A loop phenylalanine is the landmark of this site on a bacterial TfoX N-terminal domain-containing protein. An antibody Fv gathers VH side chains around its ring, while the third VH loop reaches across the neighboring strands and acidic residues meet nearby target arginines.

Target: MNEFTDYLHEVFELFGPITIRRMFDGYTVYHQGIPVGIVYDETLFLKADAETRKHFESLELPQFTYQKKEKTIGLPYFQAPDFVLEDRHKAALWMRRAYEAGLRSKPKNKR

Starting Fv: VH: EVQLVQSGAEVKKPGESLKISCRGSGYDVALVVIGWVRQMPGKGLEWMGIILLSSSDTRYSPSFQGQVTISADKSINTAYLQWSSLKASDTAMYYCAREYLFPITGDDDFWYWGQGTLVTVSS VL: DIQMTQSPSSLSASVGDRVTITCRASQSVDTFLNWYQQKPGKTPKLLIYAASRLQSGVPSRFSGSGSGTDFTLTISSLQPEDFATYYCQQDSDDDLYSFGQGTKVEIK

Folding the sequences together gives this model.
Amino acid sequence: MNEFTDYLHEVFELFGPITIRRMFDGYTVYHQGIPVGIVYDETLFLKADAETRKHFESLELPQFTYQKKEKTIGLPYFQAPDFVLEDRHKAALWMRRAYEAGLRSKPKNKR
Amino acid sequence: EVQLVQSGAEVKKPGESLKISCRGSGYDVALVVIGWVRQMPGKGLEWMGIILLSSSDTRYSPSFQGQVTISADKSINTAYLQWSSLKASDTAMYYCAREYLFPITGDDDFWYWGQGTLVTVSS
Amino acid sequence: DIQMTQSPSSLSASVGDRVTITCRASQSVDTFLNWYQQKPGKTPKLLIYAASRLQSGVPSRFSGSGSGTDFTLTISSLQPEDFATYYCQQDSDDDLYSFGQGTKVEIK
């Protein structure tokens, strides 16, 4: 872990407990086993879906992307606004949205 | 669609070198992490190490540091496990497994296993 | 490094029995604990991830619980296809992954 990822526990104290898993220079943030965010290059990205991405897009916040040969592929994570790191009540709101997006993204039963 | 295919079984003598492979398809290398797992005959599973294909950055289990080399060729979506000089005690089944650096979709993102490569080292 | 200790090392049970296997970590792994099933000559199959989350396609008779250092895999009603060796595995930190020694579940 590093100082930034340790700080996220404080940032989200009003939301509830989070766990953070490191893999190389990347971190995944979980709540109750559901991915809710990622950290890369000390930048927090929050889980989003079709219902919640408007909140990020209206603030022109970038989606996390990577290159697949000739294509840019977006992951369902958008950079958190700076105020999420500064305001515990807004942090809780935005993480609740992320958690609900994570719950909606689970595969339907019958599989 | 997603596949993780390991190279075929090997029969070698002590002192010989060996490089086995784990090739993926149906996904891009950018976020792919490949791990290697050893299972000695009649024994349990042991993590050997992991590699991020995009950068070739590696992490070894302490027991395997300096004993094997994990490497990658991202241009062909392939990871390798390599010995410079095999020992009889290297006789085992070797699995590769794939995970993503970051979750892409729910519970389909966790370790997906290759079929295994049996390595037999005997004089 | 993080040592994972399973208990018991083996057990005998009958079809229909409730089976409980425990796993203890030498230090906290939070909820980053997976359970695998392996049959002879086969690739390990992921059953449970994140301590308690059921992998797609795994029967609901399998369940996992625990966090920190103490974890449990439960099979509520053992079936003929469940006779196998079960492994816990922690993946909490990328240079400390480890498996438990395994628990062999045999027919009584």
């Amino acid at each position: 872990m590093n100082e930034f990822t340790d700080y996220l526990h404080e940032v989200f104290e009003l939301f509830g407990p989070i766990t953070i898993r490191r893999m190389f220079d990347g971190y995944t943030v979980y709540h109750q086993g559901i991915p809710v965010g990622i950290v890369y290059d000390e930048t927090l990205f929050l889980k989003a879906d079709a219902e919640t991405r408007k909140h990020f897009e209206s603030l022109e916040l970038p989606q996390f992307t990577y290159q697949k040969k000739e294509k840019t592929i977006g992951l369902p994570y958008f950079q958190a606004p700076d105020f999420v790191l500064e305001d515990r009540h807004k942090a809780a709101l935005w993480m609740r949205r992320a958690y609900e997006a994570g719950l909606r993204s689970k595969p339907k039963n019958k599989r | 669609e997603v596949q993780l295919v390991q190279s075929g079984a090997e029969v070698k003598k002590p002192g010989e070198s060996l490089k086995i492979s784990c090739r993926g398809s149906g996904y891009d290398v950018a976020l792919v992490v490949i791990g290697w797992v050893r299972q000695m005959p009649g024994k349990g599973l042991e993590w050997m190490g992991i590699i991020l294909l995009s950068s070739s950055d590696t992490r070894y289990s302490p027991s395997f540091q300096g004993q094997v080399t994990i490497s990658a060729d991202k241009s062909i979506n392939t990871a390798y496990l390599q010995w410079s000089s095999l020992k009889a005690s290297d006789t085992a089944m070797y699995y590769c497994a794939r995970e993503y650096l970051f979750p892409i979709t729910g519970d389909d993102d966790f370790w997906y296993w290759g079929q295994g490569t049996l390595v037999t080292v005997s004089s | 490094d993080i040592q994972m200790t399973q208990s018991p090392s083996s057990l005998s049970a009958s079809v229909g029995d409730r089976v409980t296997i425990t796993c203890r970590a030498s230090q906290s792994v939070d909820t980053f604990l997976n359970w695998y099933q392996q049959k002879p000559g086969k690739t390990p199959k992921l059953l449970i991830y994140a301590a308690s989350r059921l992998q797609s396609g795994v029967p609901s008779r399998f369940s996992g619980s625990g966090s920190g250092t103490d974890f449990t895999l439960t099979i509520s009603s053992l079936q003929p296809e469940d006779f196998a060796t079960y492994y816990c595995q922690q993946d909490s930190d990328d240079d400390l992954y480890s498996f438990g020694q395994g628990t062999k579940v045999e027919i009584k």

Numbering runs sequentially along each chain and follows no antibody scheme. All structures and binding effects are computed, so experiments might show otherwise.

The first design combines VH L52N and VL R53I. The leucine rests against target F24, and the arginine lies near the like-charged target K106. The pair is computed to be neutral, and the starting Fv remains the running best. The asparagine still meets F24 and the isoleucine touches target G33, so relieving the apparent repulsion brings no net gain here.

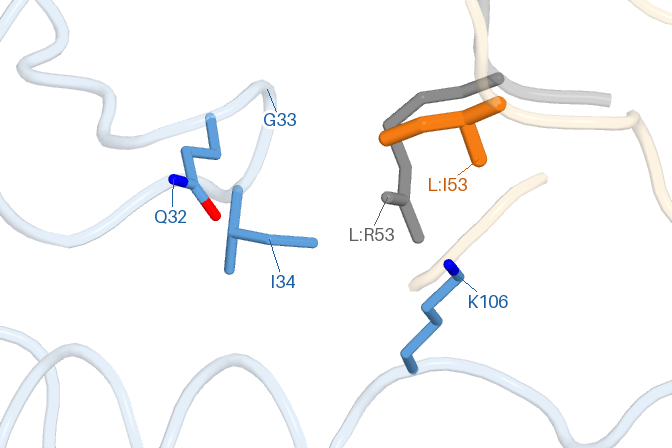
VL R53I near target Q32, G33, I34 and K106, with the old side chain gray, the new one orange and the target blue. Throughout, dashed lines are the polar contacts of just the one model drawn; the discussion ignores those that don't recur across predictions.

Next come VH D57F and VH Y100K. The aspartate touches target F24 close to the acidic target D25, while the tyrosine grazes target M23. This design is predicted to destabilize the complex greatly and is discarded. The phenylalanine retains F24, the lysine still grazes M23, and VH I104 even gains contacts. These changes do not explain the loss.

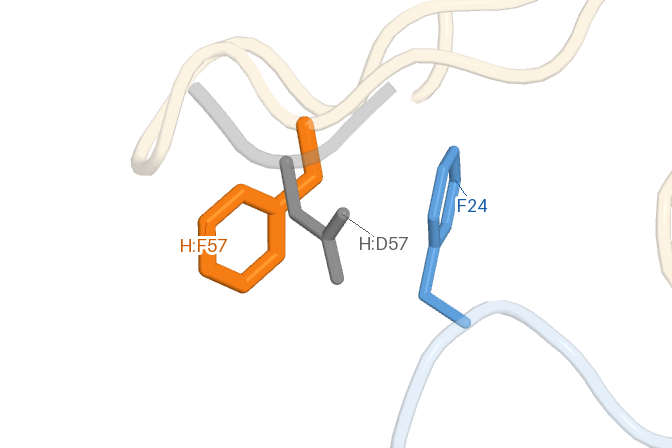
VH D57F beside target F24.

VH I104T and VH G106I alter the third VH loop, where the isoleucine only brushes target L75 and the glycine has no steady partner. The edits are predicted to stabilize the complex, and both enter the running best. VH T104 makes a backbone hydrogen bond to target K47 and lies against target P76, while VH I106 meets target I34. Nearby, VH T105, D107 and D109 engage target S105, P107 and Y30, respectively. Added nonpolar contact and a better-seated loop may account for the gain, though neither edit is tested alone.

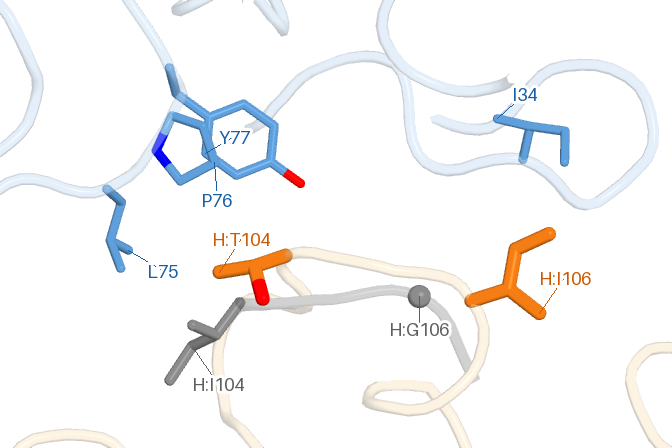
VH I104T and G106I with target I34, L75, P76 and Y77.

On this background, VH W111L replaces a ring touching target M23, and VL D93N neutralizes a salt-bridge partner of target R22. Predicted stability hardly moves, and neither edit is kept. The leucine loses M23 and the asparagine only skims R22, but VH E99 now touches M23 and VH D109 pairs with target R21. The lost contacts may be dispensable or offset by the new ones.

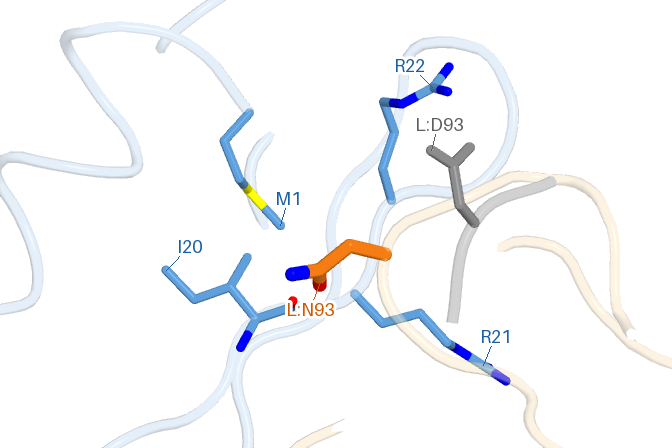
VL D93N near target I20, R21 and R22.

Another design pairs VH D109N with VH W111M. The aspartate hydrogen-bonds to target Y30, and the tryptophan lies against target M23. The computed effect is negligible, leaving the running best in place. Both contacts fade, while VH E99 picks up M23 and VL R53 meets target G33. Again, the large ring seems unnecessary.

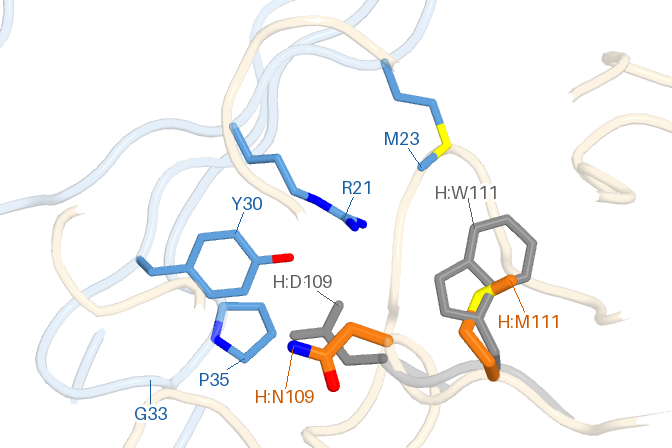
VH D109N and W111M with target R21, M23 and Y30.

VH D28T and VL R53M each replace a hydrogen-bonding residue. The aspartate bonds to target Y66 and touches target K68, and the arginine now bonds to the backbone of target Q32. The combination is computed to be unfavorable and is dropped. Only glancing contacts with K68 and Q32 survive. Since VL position 53 tolerated isoleucine earlier, losing the acid beside K68 is the likelier cause.

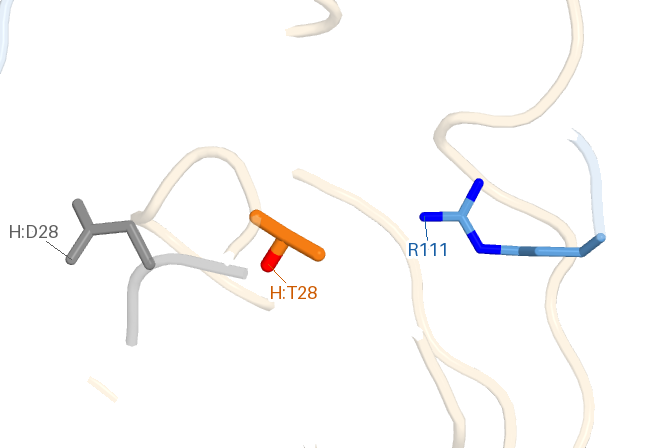
VH D28T and target R111, with the old binder laid onto the new pose.

VH I50L changes a residue against target F24, while VH D109I replaces the hydrogen-bond partner of target Y30. The design is predicted to be about as stable as the running best, which stands. Leucine preserves the F24 contact, and isoleucine settles against target Y30 and P35. Nonpolar contact can apparently substitute for this hydrogen bond.

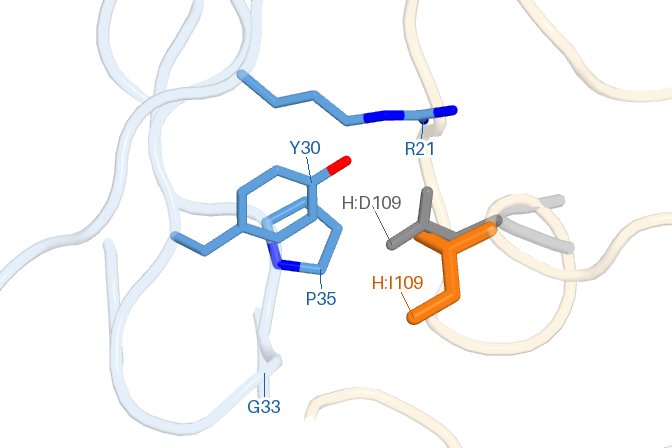
VH D109I among target R21, Y30, G33 and P35.

The same Y30 partner changes in VH D109Y, accompanied by VL D94N. The VL aspartate forms a salt bridge with target R22, touches target M23 and hydrogen-bonds to the backbone of target F24. Together the edits are computed to be neutral, and they are set aside. The tyrosine leans on Y30, while the asparagine keeps M23 and bonds to R22 backbone to backbone. A new salt bridge from VH R59 to target D25 may help compensate for the lost one.

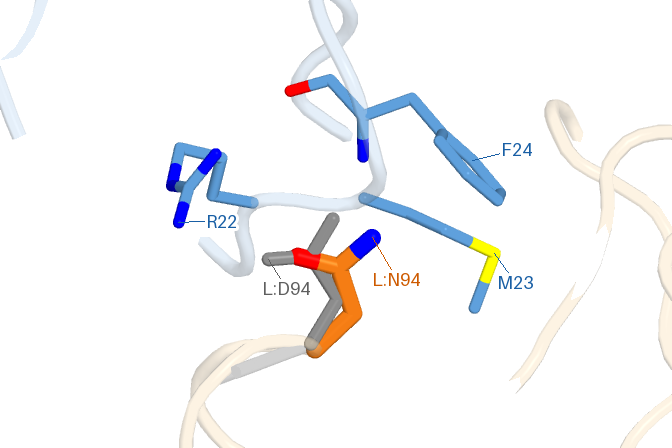
VL D94N beside target R22, M23 and F24.

VH D28F and VL D91L make acidic positions hydrophobic. VH D28 contacts target Y66 and K68, and VL D91 holds target R21 through a salt bridge and a backbone hydrogen bond. The pair is predicted to destabilize the complex and is not retained. The phenylalanine finds no lasting partner, and the leucine scarcely reaches R21. Either loss could matter, because neither replacement can complement a positive charge.

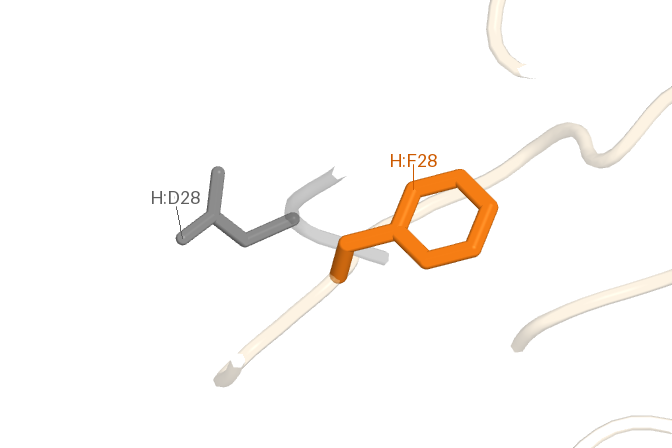
VH D28F, with the old binder superimposed on the new pose.

VH V33W enlarges a residue tucked against target M23 and F24, and VH E99Q neutralizes another salt-bridge partner of target R21. The result is computed to be strongly unfavorable, so the running best holds. Tryptophan keeps the valine's partners, but glutamine only grazes R21, and VL D91 loses its backbone bond to that arginine. Weaker charge pairing, crowding by the large ring, or both could be responsible.

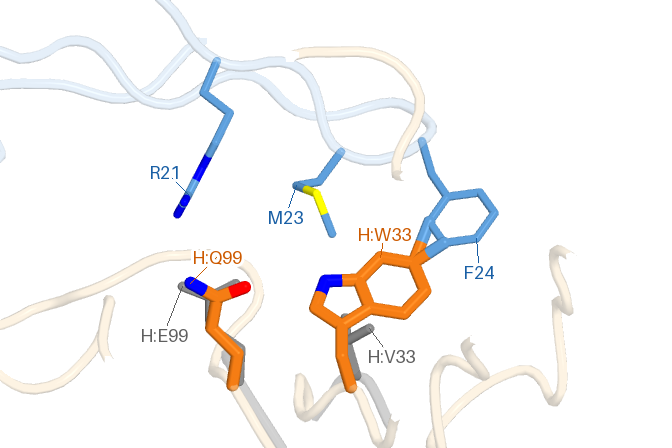
VH V33W and E99Q with target R21, M23 and F24.

VH D109N returns alongside VL R53K. The original residues hydrogen-bond to target Y30 and the backbone of target Q32, respectively. No appreciable change in stability is predicted, and the edits are left behind. Each replacement bonds to the same target residue as before, which probably explains the tolerance, although some contacts elsewhere lapse.

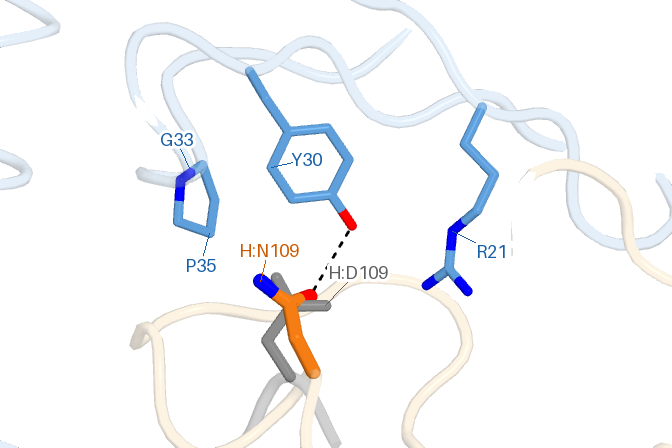
VH D109N near target R21, Y30, G33 and P35.

In the design with VH R59V and VL D94F, the old arginine flanks target F24 and the old aspartate spans target R22, M23 and F24. These edits are predicted to destabilize the complex and are dropped. Valine maintains the F24 contact, whereas the new phenylalanine has no steady hold on the target. Given that asparagine was tolerated, VL position 94 may need a small polar side chain more than a charge.

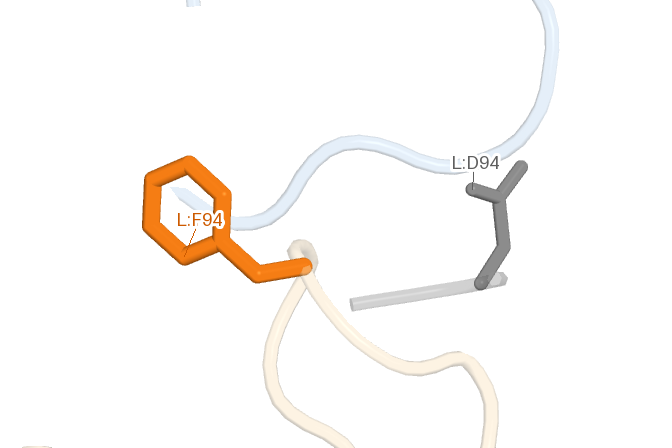
VL D94F, with the old binder overlaid on the new pose.

VL D93N is now combined with VL Y97F. The aspartate pairs with target R22, and the tyrosine hydrogen-bonds to target R21. The design is computed to be favorable, and both edits join the running best. The asparagine only skims R22, the phenylalanine rests on target M23, and VH Y100 gains contact with target R111. A ring without its hydroxyl may suit the nonpolar methionine. The earlier neutral design containing VL D93N fits this reading, but it carried another edit, so the credit remains unassigned.

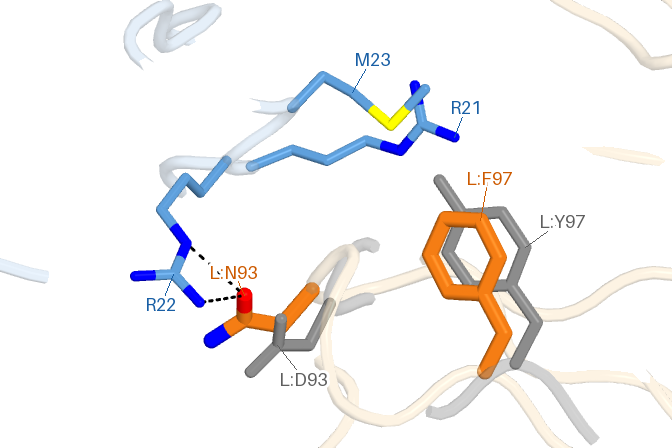
VL Y97F and D93N beside target R21, M23 and R22.

From there, VH D28K reverses the charge next to target K68, and VH L31Y enlarges a residue touching target Y66. The computed effect is unfavorable, and neither is adopted. The tyrosine keeps Y66 and adds target F64, but the lysine loses contact, and VH Y100 and T105 also shed partners. Repulsion from K68 is plausible and agrees with the other designs lacking this acid.

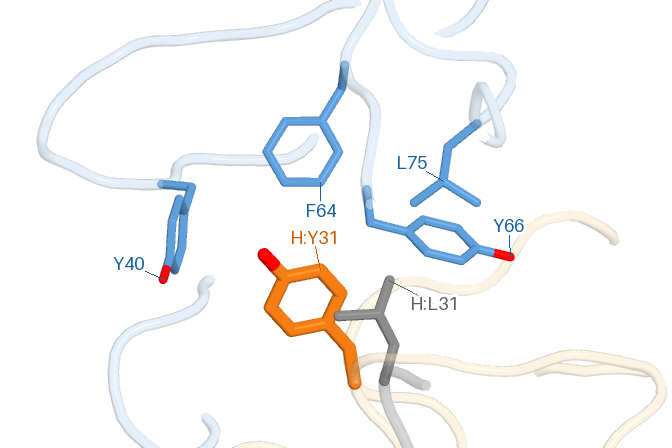
VH L31Y with target Y40, F64, Y66 and L75.

VL D30Y changes a residue against target T19, and VL S92P changes one that brushes target R21 and R22. Stability is predicted to stay about level, so the running best is unchanged. The tyrosine retains T19, and the proline forms a backbone-to-backbone hydrogen bond with R22, while VH T105 loses target K106. The extra bond seems to add little overall.

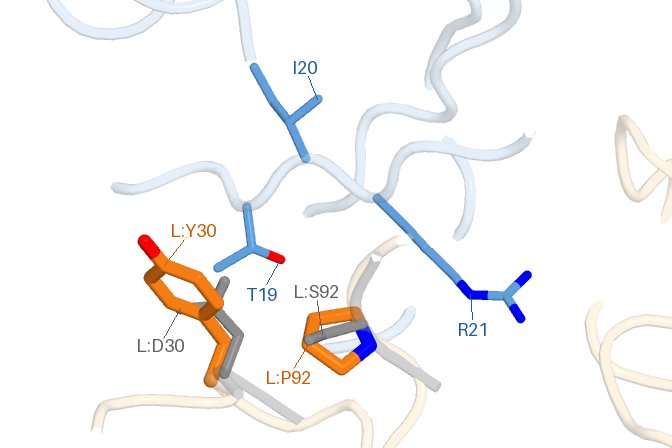
VL S92P and D30Y near target T19, I20 and R21.

The best design overall carries VH I104T, VH G106I, VL D93N and VL Y97F. Together they are predicted to stabilize the complex relative to the start, and the interface is modelled with confidence.

Final Fv: VH: EVQLVQSGAEVKKPGESLKISCRGSGYDVALVVIGWVRQMPGKGLEWMGIILLSSSDTRYSPSFQGQVTISADKSINTAYLQWSSLKASDTAMYYCAREYLFPTTIDDDFWYWGQGTLVTVSS VL: DIQMTQSPSSLSASVGDRVTITCRASQSVDTFLNWYQQKPGKTPKLLIYAASRLQSGVPSRFSGSGSGTDFTLTISSLQPEDFATYYCQQDSNDDLFSFGQGTKVEIK

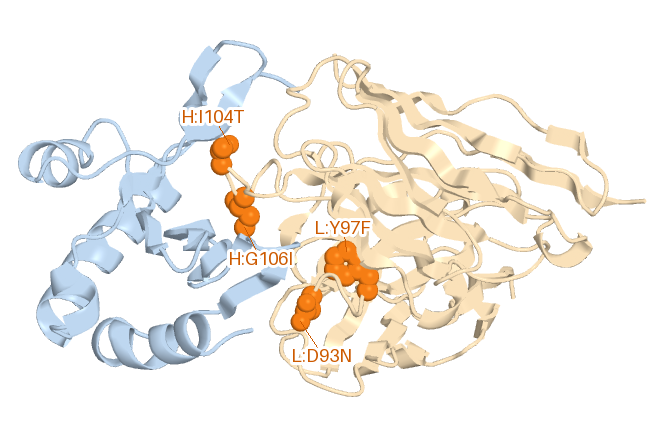
The final complex, with the target pale blue, the binder pale orange and the edited side chains as orange spheres.

For this target, the predictions favor nonpolar contact around target M23 and F24, supplied by residues such as VH V33, isoleucine or leucine at VH 50, and VL F97. Beside that patch they favor acids at VH 99 and VL 91 facing target R21, and a small polar residue at VL 94. An aspartate at VH 28 appears to suit target K68. In the third VH loop, the unedited F102 and P103 cover the target's strands, and the preferred pairing of threonine at 104 with isoleucine at 106 extends the contact to target K47, P76 and I34. VH 109 and 111 are comparatively permissive.

The predictions argue against stripping the acids from VH 28, VH 99 or VL 91, placing a bulky ring at VH 33 or VL 94, and combining VH D57F with Y100K. Because every edit came with a partner, each preference for a single position remains an inference.